# Fitting a minibinder to the sheet of a DUF1255 protein

A sheet that mixes greasy and charged side chains poses a chemical problem: a binder must cover the nonpolar patches, find partners for nearby lysines and arginines, and satisfy the backbone of an exposed strand edge. The target here, a DUF1255 family protein from Bacteroidota, presents such a site.

Target sequence: MFKLRRYHGDRVQSLTYEQNGEAASVGIMSPGEYEFGAMEKETTTVCSGEIAVKVGNETEWKTYKKGETFVVPSHTNFKMKVTGMSTYFCKYGE

Starting binder: PYELNNGAEEVEISEEDAKEIEKLINKLEEVLAKGPDEDEDELEEIITRLQKYMEKYAKAFNQ

Modelled complex:
């Protein structure tokens, strides 16, 4: 089942789905800084643009470019910051 | 990801469109696994097509 989700008005949108017990999403982010939570472990690959990320209580932003992957542990909040329109692919769980 | 305040909105996608989006996402996974620089044109096309589906359903938020 697929759902379009909209966060922070239209600044972040995602297509989220579940297939064979696995869930994933594809998202588009307009410039801005956003806070999210991960209920399950999230493995996210940048598809276009650049995304700066702070996981949990980390104090330093790490920037990921097209093709690079970052992981957010389950039950962990994180921040994402983009200066240009960026897209990502996220898989949930392990 | 989940929005930490209850501001997220959702719209369900038709079964017909869901089948096409699933194909696009499966292809996206394959392209990303090879390295995005290998098939840059295909990656860009997949993202563009997914964006069009997002735009299609985003209109429901403004009805």
């Amino acid at each position: 089942m697929f759902k379009l989700r909209r966060y922070h008005g239209d600044r972040v949108q995602s297509l989220t789905y579940e297939q064979n017990g696995e869930a994933a999403s594809v998202g588009i982010m307009s410039p801005g800084e956003y806070e999210f939570g991960a209920m399950e472990k999230e493995t996210t690959t940048v598809c276009s643009g650049e995304i700066a990320v702070k996981v949990g209580n980390e104090t330093e932003w790490k920037t990921y470019k097209k093709g690079e992957t970052f992981v957010v542990p389950s039950h962990t909040n994180f921040k994402m910051k983009v200066t240009g329109m960026s897209t990502y692919f996220c898989k949930y769980g392990e | 990801p989940y929005e930490l305040n209850n501001g997220a909105e959702e719209v369900e996608i038709s079964e017909e469109d869901a089948k096409e989006i699933e194909k696009l996402i499966n292809k996206l996974e394959e392209v990303l696994a090879k390295g995005p620089d290998e098939d840059e044109d295909e990656l860009e096309e997949i993202i563009t097509r997914l964006q069009k589906y997002m735009e299609k359903y985003a209109k429901a938020f403004n009805q």

The 63-residue binder has an opening loop, a short strand and two helices. All structures and outcomes here are computed predictions, with nothing measured experimentally. Each round mutates the working design, the best binder so far, which is replaced only when a variant ranks better.

## Round 1

Problem: What comes of Ile13 to Gln, just after the strand, with Ala58 to Val in the second helix?

Solution: The variant ranks worse. Ile13 pairs backbones with target Phe2 and rests against target Lys3 and Leu15. Glutamine still hydrogen-bonds to Phe2 but leaves the other two, suggesting that a nonpolar side chain fits better. Val58 reaches target Arg6, while binder Glu9 loses its backbone pairing there.

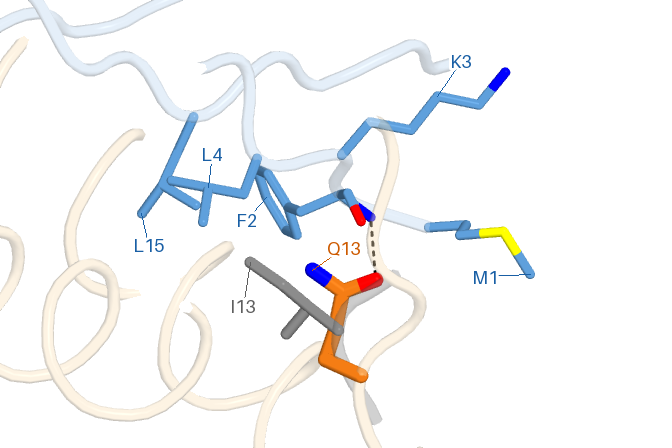
Ile13 to Gln near target Phe2, Lys3 and Leu15, with the old side chain gray, the new one orange and target residues blue. The close-ups each come from a single predicted structure, whose polar contacts are dashed; the text goes by what most predictions agree on, which may be fewer bonds.

## Round 2

Problem: How do Tyr2 to Phe, Leu43 to Arg and Ala58 to Ser fare?

Solution: Together they rank worse. Binder position 2 loses its backbone bond to target Gly37. Arg43, in the second helix, bonds to the backbone of target Cys47 but sits near target Lys66, which probably repels it. Ser58 only grazes the target.

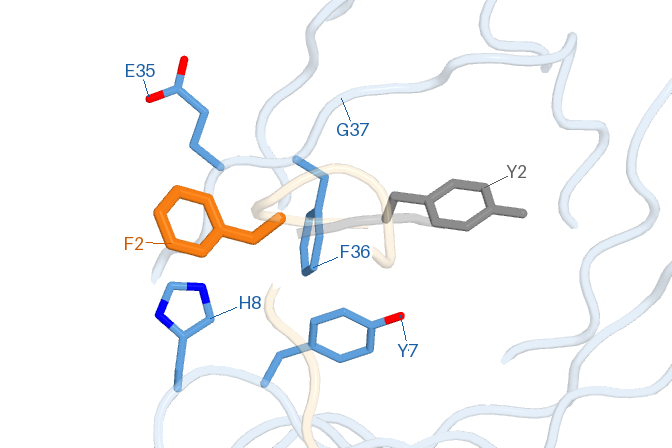
Tyr2 to Phe near target Tyr7 and Gly37, with the old binder overlaid on the new pose.

## Round 3

Problem: What follows from Val11 to Trp, Gln51 to Trp and Phe61 to Tyr?

Solution: The design ranks far worse, with no reliable placement on the target. Val11 normally pairs with target Leu4, Gln51 lies against target Ile28, and Phe61 covers target Leu4 and Arg6. The larger side chains may crowd these sites.

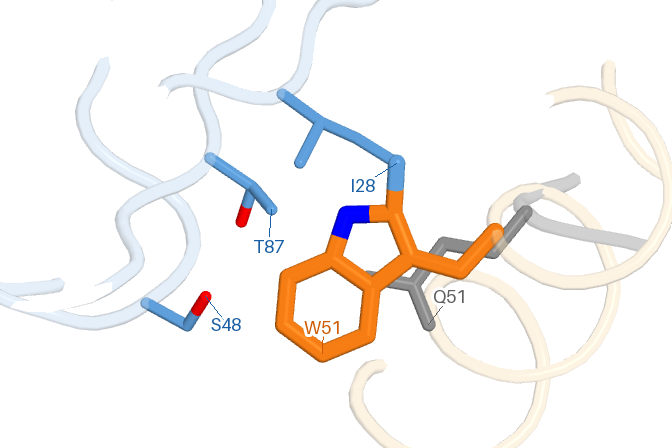
Gln51 to Trp near target Ile28, Ser48 and Thr87.

## Round 4

Problem: Where do Glu9 to Asp, Pro36 to Asp and Asn62 to Tyr leave the binder?

Solution: It ranks worse. The shorter Asp9 keeps its backbone bond and salt bridge to target Arg6 but no longer nestles against it. Between the helices, Asp36 gives up proline's contacts with target Lys66 and Gly67. Tyr62's new bond to target Asp10 apparently cannot compensate.

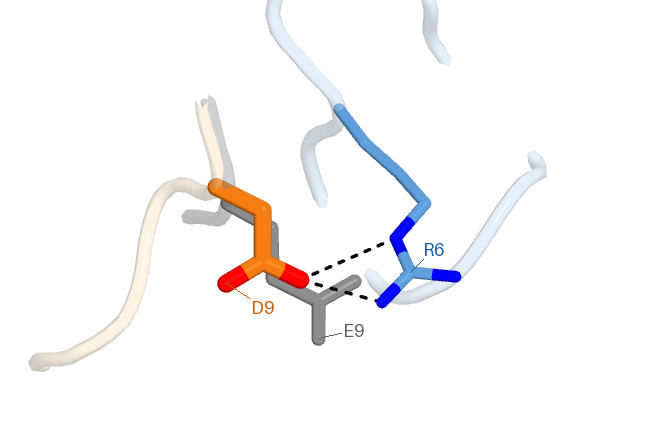
Glu9 to Asp beside target Arg6.

## Round 5

Problem: What happens with Leu43 to Glu and Phe61 to Ile, both in the second helix?

Solution: The pair ranks worse, although Glu43 forms a salt bridge with target Lys66. Ile61 retains target Arg6 but not target Leu4. Binder Leu28 and Leu32 both leave target Phe89, and that lost nonpolar cover may outweigh the new charge pair.

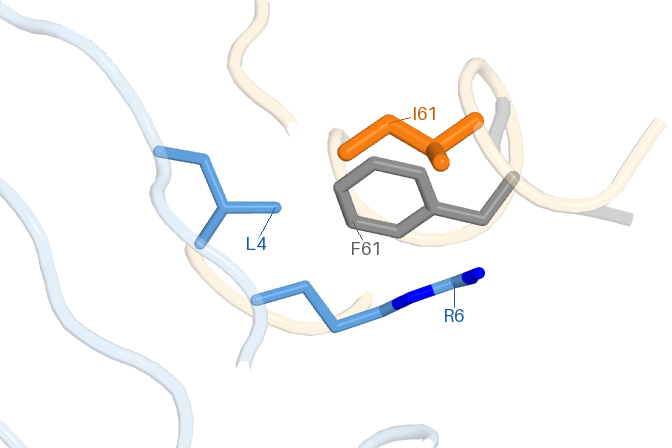
Phe61 to Ile beside target Leu4 and Arg6.

## Round 6

Problem: Do Pro36 to Leu and Met54 to Val change the ranking?

Solution: It stays about the same. Leu36 preserves the contacts with target Lys66 and Gly67. In the second helix, Val54 trades target Val26 and Gly27 for Gln13 while holding target Leu4, Leu15 and Ile28, perhaps enough of the greasy patch.

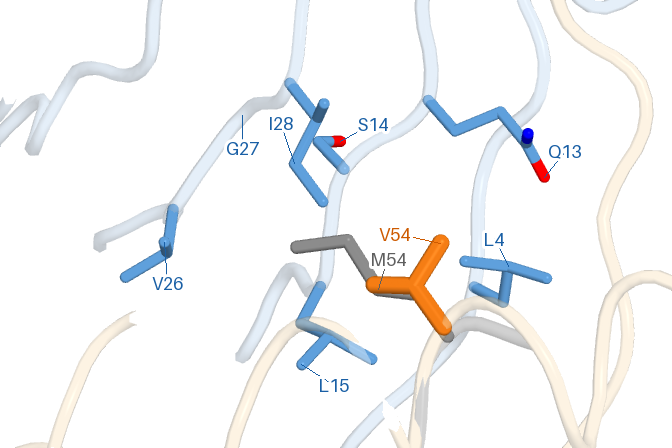
Met54 to Val among target Leu4, Leu15, Val26 and Ile28.

## Round 7

Problem: What about Met54 to Leu with Phe61 to Glu?

Solution: This combination ranks worse. Leu54 keeps target Leu15 and Ile28 but loses target Leu4, Val26 and Gly27. Glu61 forms a salt bridge with target Arg6 and also leaves target Leu4. Uncovering that leucine from both positions may be the cost.

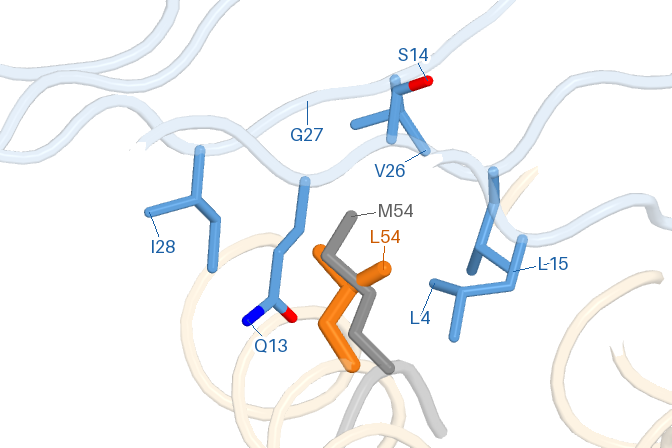
Met54 to Leu among target Leu4, Ser14, Leu15 and Ile28.

## Round 8

Problem: How does the binder respond to Glu10 to Tyr, Ala18 to Met and Asp37 to Trp?

Solution: It ranks worse. On the strand, Glu10 forms salt bridges with target Lys3 and Arg5, whereas neutral tyrosine merely leans on Lys3, a plausible reason for the decline. Met18 touches target Phe2 as alanine does, and Trp37 hardly meets the target.

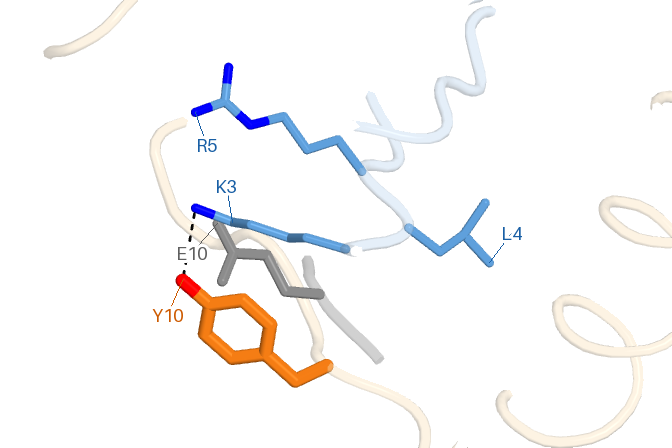
Glu10 to Tyr beside target Lys3 and Arg5.

## Round 9

Problem: What is the effect of Leu4 to Glu, Ile13 to Val and Glu40 to Asp?

Solution: The ranking is essentially unchanged. Val13 preserves backbone pairing with target Phe2, and Asp40 keeps the salt bridge to target Lys66. Glu4 sheds contacts with target Glu35, Phe36, Gly37 and Asn77, hinting that this stretch of the opening loop contributes little.

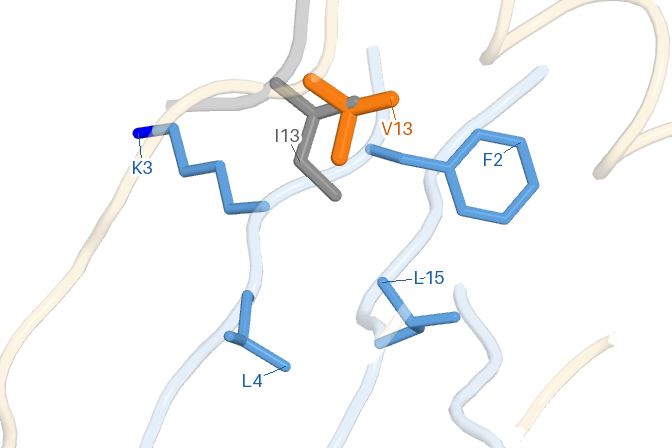
Ile13 to Val near target Phe2, Lys3 and Leu15.

## Round 10

Problem: How do Ala18 to Val and Leu43 to Trp, one in each helix, perform?

Solution: They rank worse. Val18 still meets target Phe2, and Trp43 spreads over target Cys47, Lys66 and Gly67. However, binder Glu9, Glu10 and Ile13 each lose some packing along the target's edge strand, so the large ring may shift the binder.

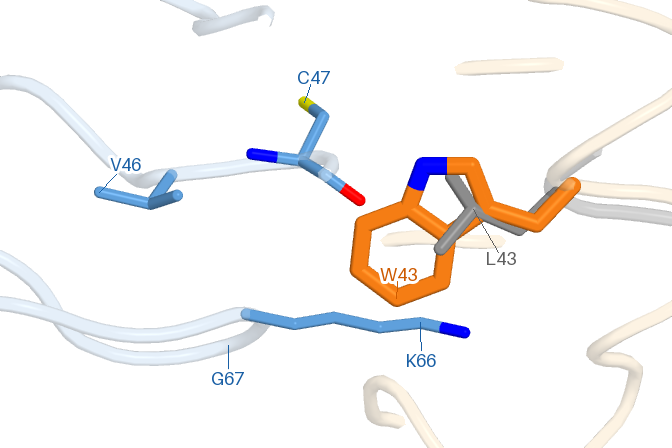
Leu43 to Trp near target Cys47, Lys66 and Gly67.

## Round 11

Problem: What results from Glu9 to Leu, Glu12 to Leu and Leu43 to Phe?

Solution: The variant ranks far worse, and its position is too uncertain to assign contacts. Leucine cannot reproduce Glu9's salt bridge to target Arg6, and removing two strand acids probably weakens the match to this basic edge. Phe43 may also contribute.

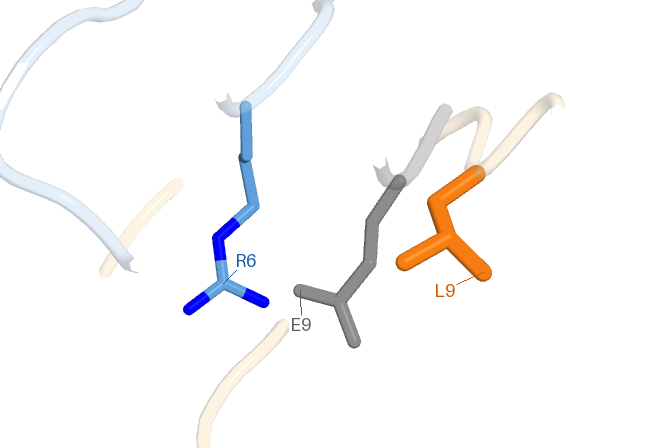
Glu9 to Leu beside target Arg6.

## Round 12

Problem: Where do Glu12 to Lys, Glu22 to Ile and Leu43 to Tyr rank?

Solution: They rank far worse, and no dependable complex emerges. Isoleucine cannot make Glu22's hydrogen bond to target Gln19, Lys12 adds positive charge near a basic strand, and Tyr43 adds bulk near target Lys66. Any of these could matter.

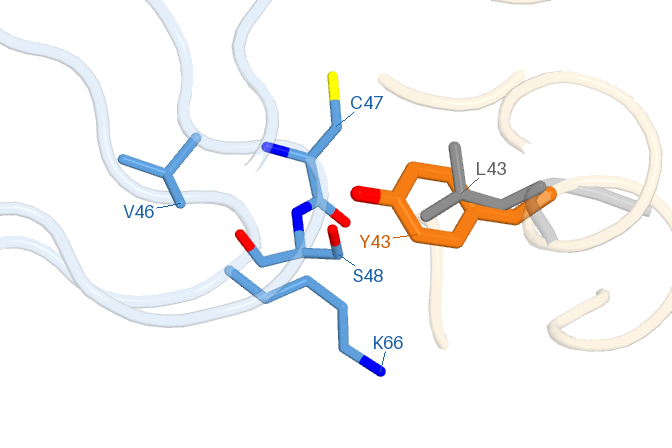
Leu43 to Tyr near target Cys47 and Lys66, with the variant overlaid on the earlier pose.

## Round 13

Problem: What do Glu3 to Lys, Glu10 to Gln and Tyr57 to Ile bring?

Solution: The result ranks far worse, with no trustworthy arrangement. Gln10 lacks the charge that pairs with target Lys3 and Arg5, echoing round 8. Disturbing Glu3 beside target Tyr7 and His8, or Tyr57 on target Leu4, may add to the damage.

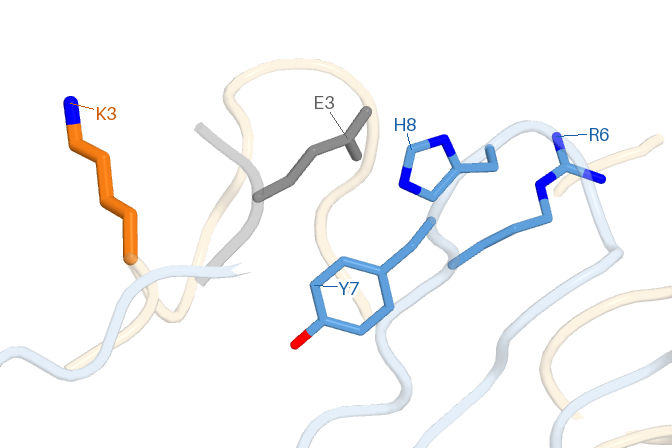
Glu3 to Lys near target Tyr7 and His8, with the variant overlaid on the earlier pose.

## Round 14

Problem: How do Glu3 to Gly, Glu22 to Gln and Ile25 to Val fare?

Solution: This set ranks better and enters the working design. In the first helix, Gln22 keeps the hydrogen bond to target Gln19, and binder Asn26 adds another. The smaller Val25 holds target Phe2 and Tyr17 but releases Val26. Gly3 largely withdraws, while binder Tyr2 moves from target Met39 to Tyr92. These mixed changes single out no cause.

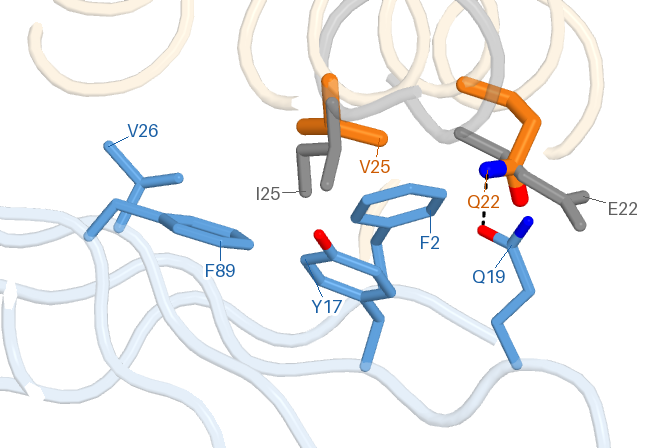
Ile25 to Val and Glu22 to Gln near target Phe2, Tyr17 and Gln19.

## Round 15

Problem: What happens on adding Leu4 to Lys, Ala8 to Glu and Leu32 to Tyr?

Solution: The design ranks far worse. Lys4 abandons target Glu35 and Phe36, Glu8 trades target Tyr7 for a salt bridge with Arg5, and binder Ile13 leaves target Leu15. Tyr32 keeps leucine's partners, target Thr45, Cys47 and Phe89. The contacts do not explain so large a drop.

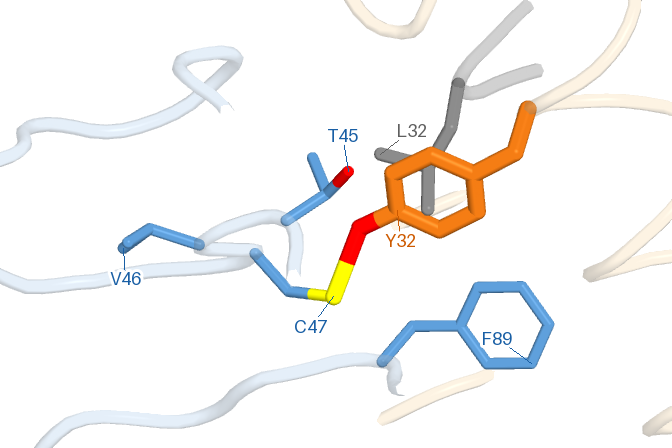
Leu32 to Tyr near target Thr45, Cys47 and Phe89.

## Round 16

Problem: What comes of Ala58 to Ser and Phe61 to Leu, late in the second helix?

Solution: The pair ranks better, and both mutations are kept. Where alanine only brushes the target, Ser58 hydrogen-bonds to target Arg6 and Gln13. Leu61 stays on Arg6 but leaves target Leu4, against which binder Val11 now packs. Ser58 makes no such bonds in round 2, so its surroundings, perhaps the smaller Leu61, seem to matter.

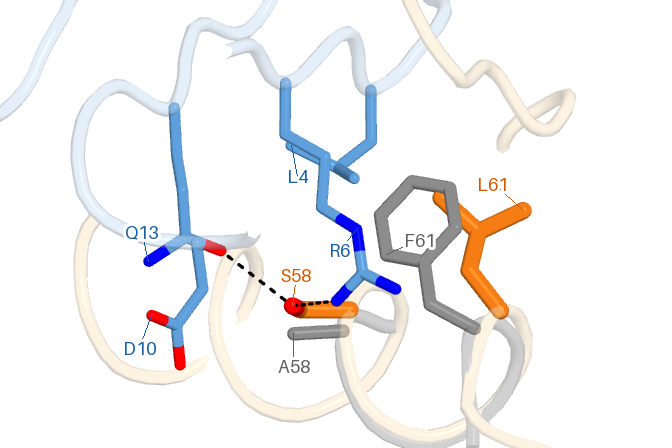
Ala58 to Ser and Phe61 to Leu near target Leu4, Arg6 and Gln13.

## Round 17

Problem: How does the binder respond to Glu15 to Lys and Asn62 to Asp?

Solution: It ranks about level, so neither mutation is kept. Binder position 15 has no lasting target contact either way. Near the chain's end, Asp62 exchanges a hydrogen bond to target Arg6 for a salt bridge, apparently an even trade.

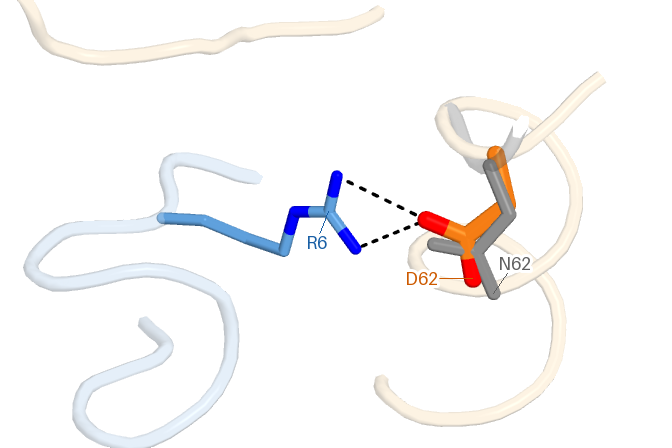
Asn62 to Asp beside target Arg6.

## What this target wants

The best design comes from round 16 and ranks far better than the start, with a confidently predicted interface. It carries Glu3 to Gly, Glu22 to Gln, Ile25 to Val, Ala58 to Ser and Phe61 to Leu.

Final binder: PYGLNNGAEEVEISEEDAKEIQKLVNKLEEVLAKGPDEDEDELEEIITRLQKYMEKYSKALNQ

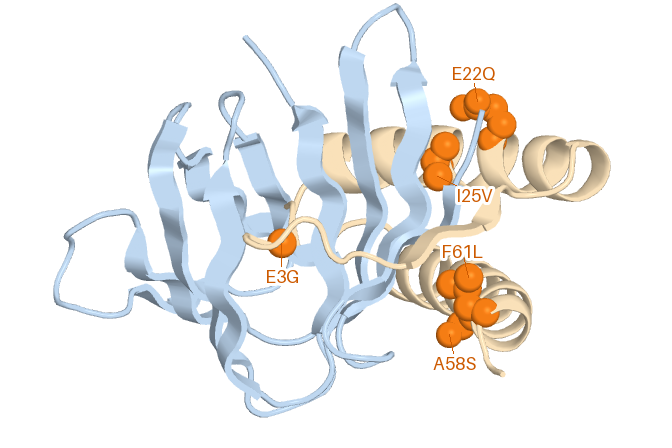
The final complex, with the target pale blue, the binder pale orange and the mutated side chains as orange spheres.

The predictions favor backbone pairing from binder positions 9, 11 and 13 to target Arg6, Leu4 and Phe2, with glutamates at 9 and 10 meeting the basic edge. Nonpolar side chains cover the sheet: binder Ile13, Ile21 and Val25 around target Phe2, binder Leu28 and Leu32 on target Cys47 and Phe89, and binder Leu50 and Met54 on target Leu15 and Val26. At the rim, neutral hydrogen bonders are favored, with binder Gln22 and Asn26 reaching target Gln19, and binder Ser58, alongside Leu61, reaching target Arg6 and Gln13.

Because the mutations come in groups, the cautions are inferences. The predictions favor keeping the strand's acids, avoiding a polar residue at 13 or tryptophans at 11 and 51, and retaining Leu43 over charged or aromatic replacements.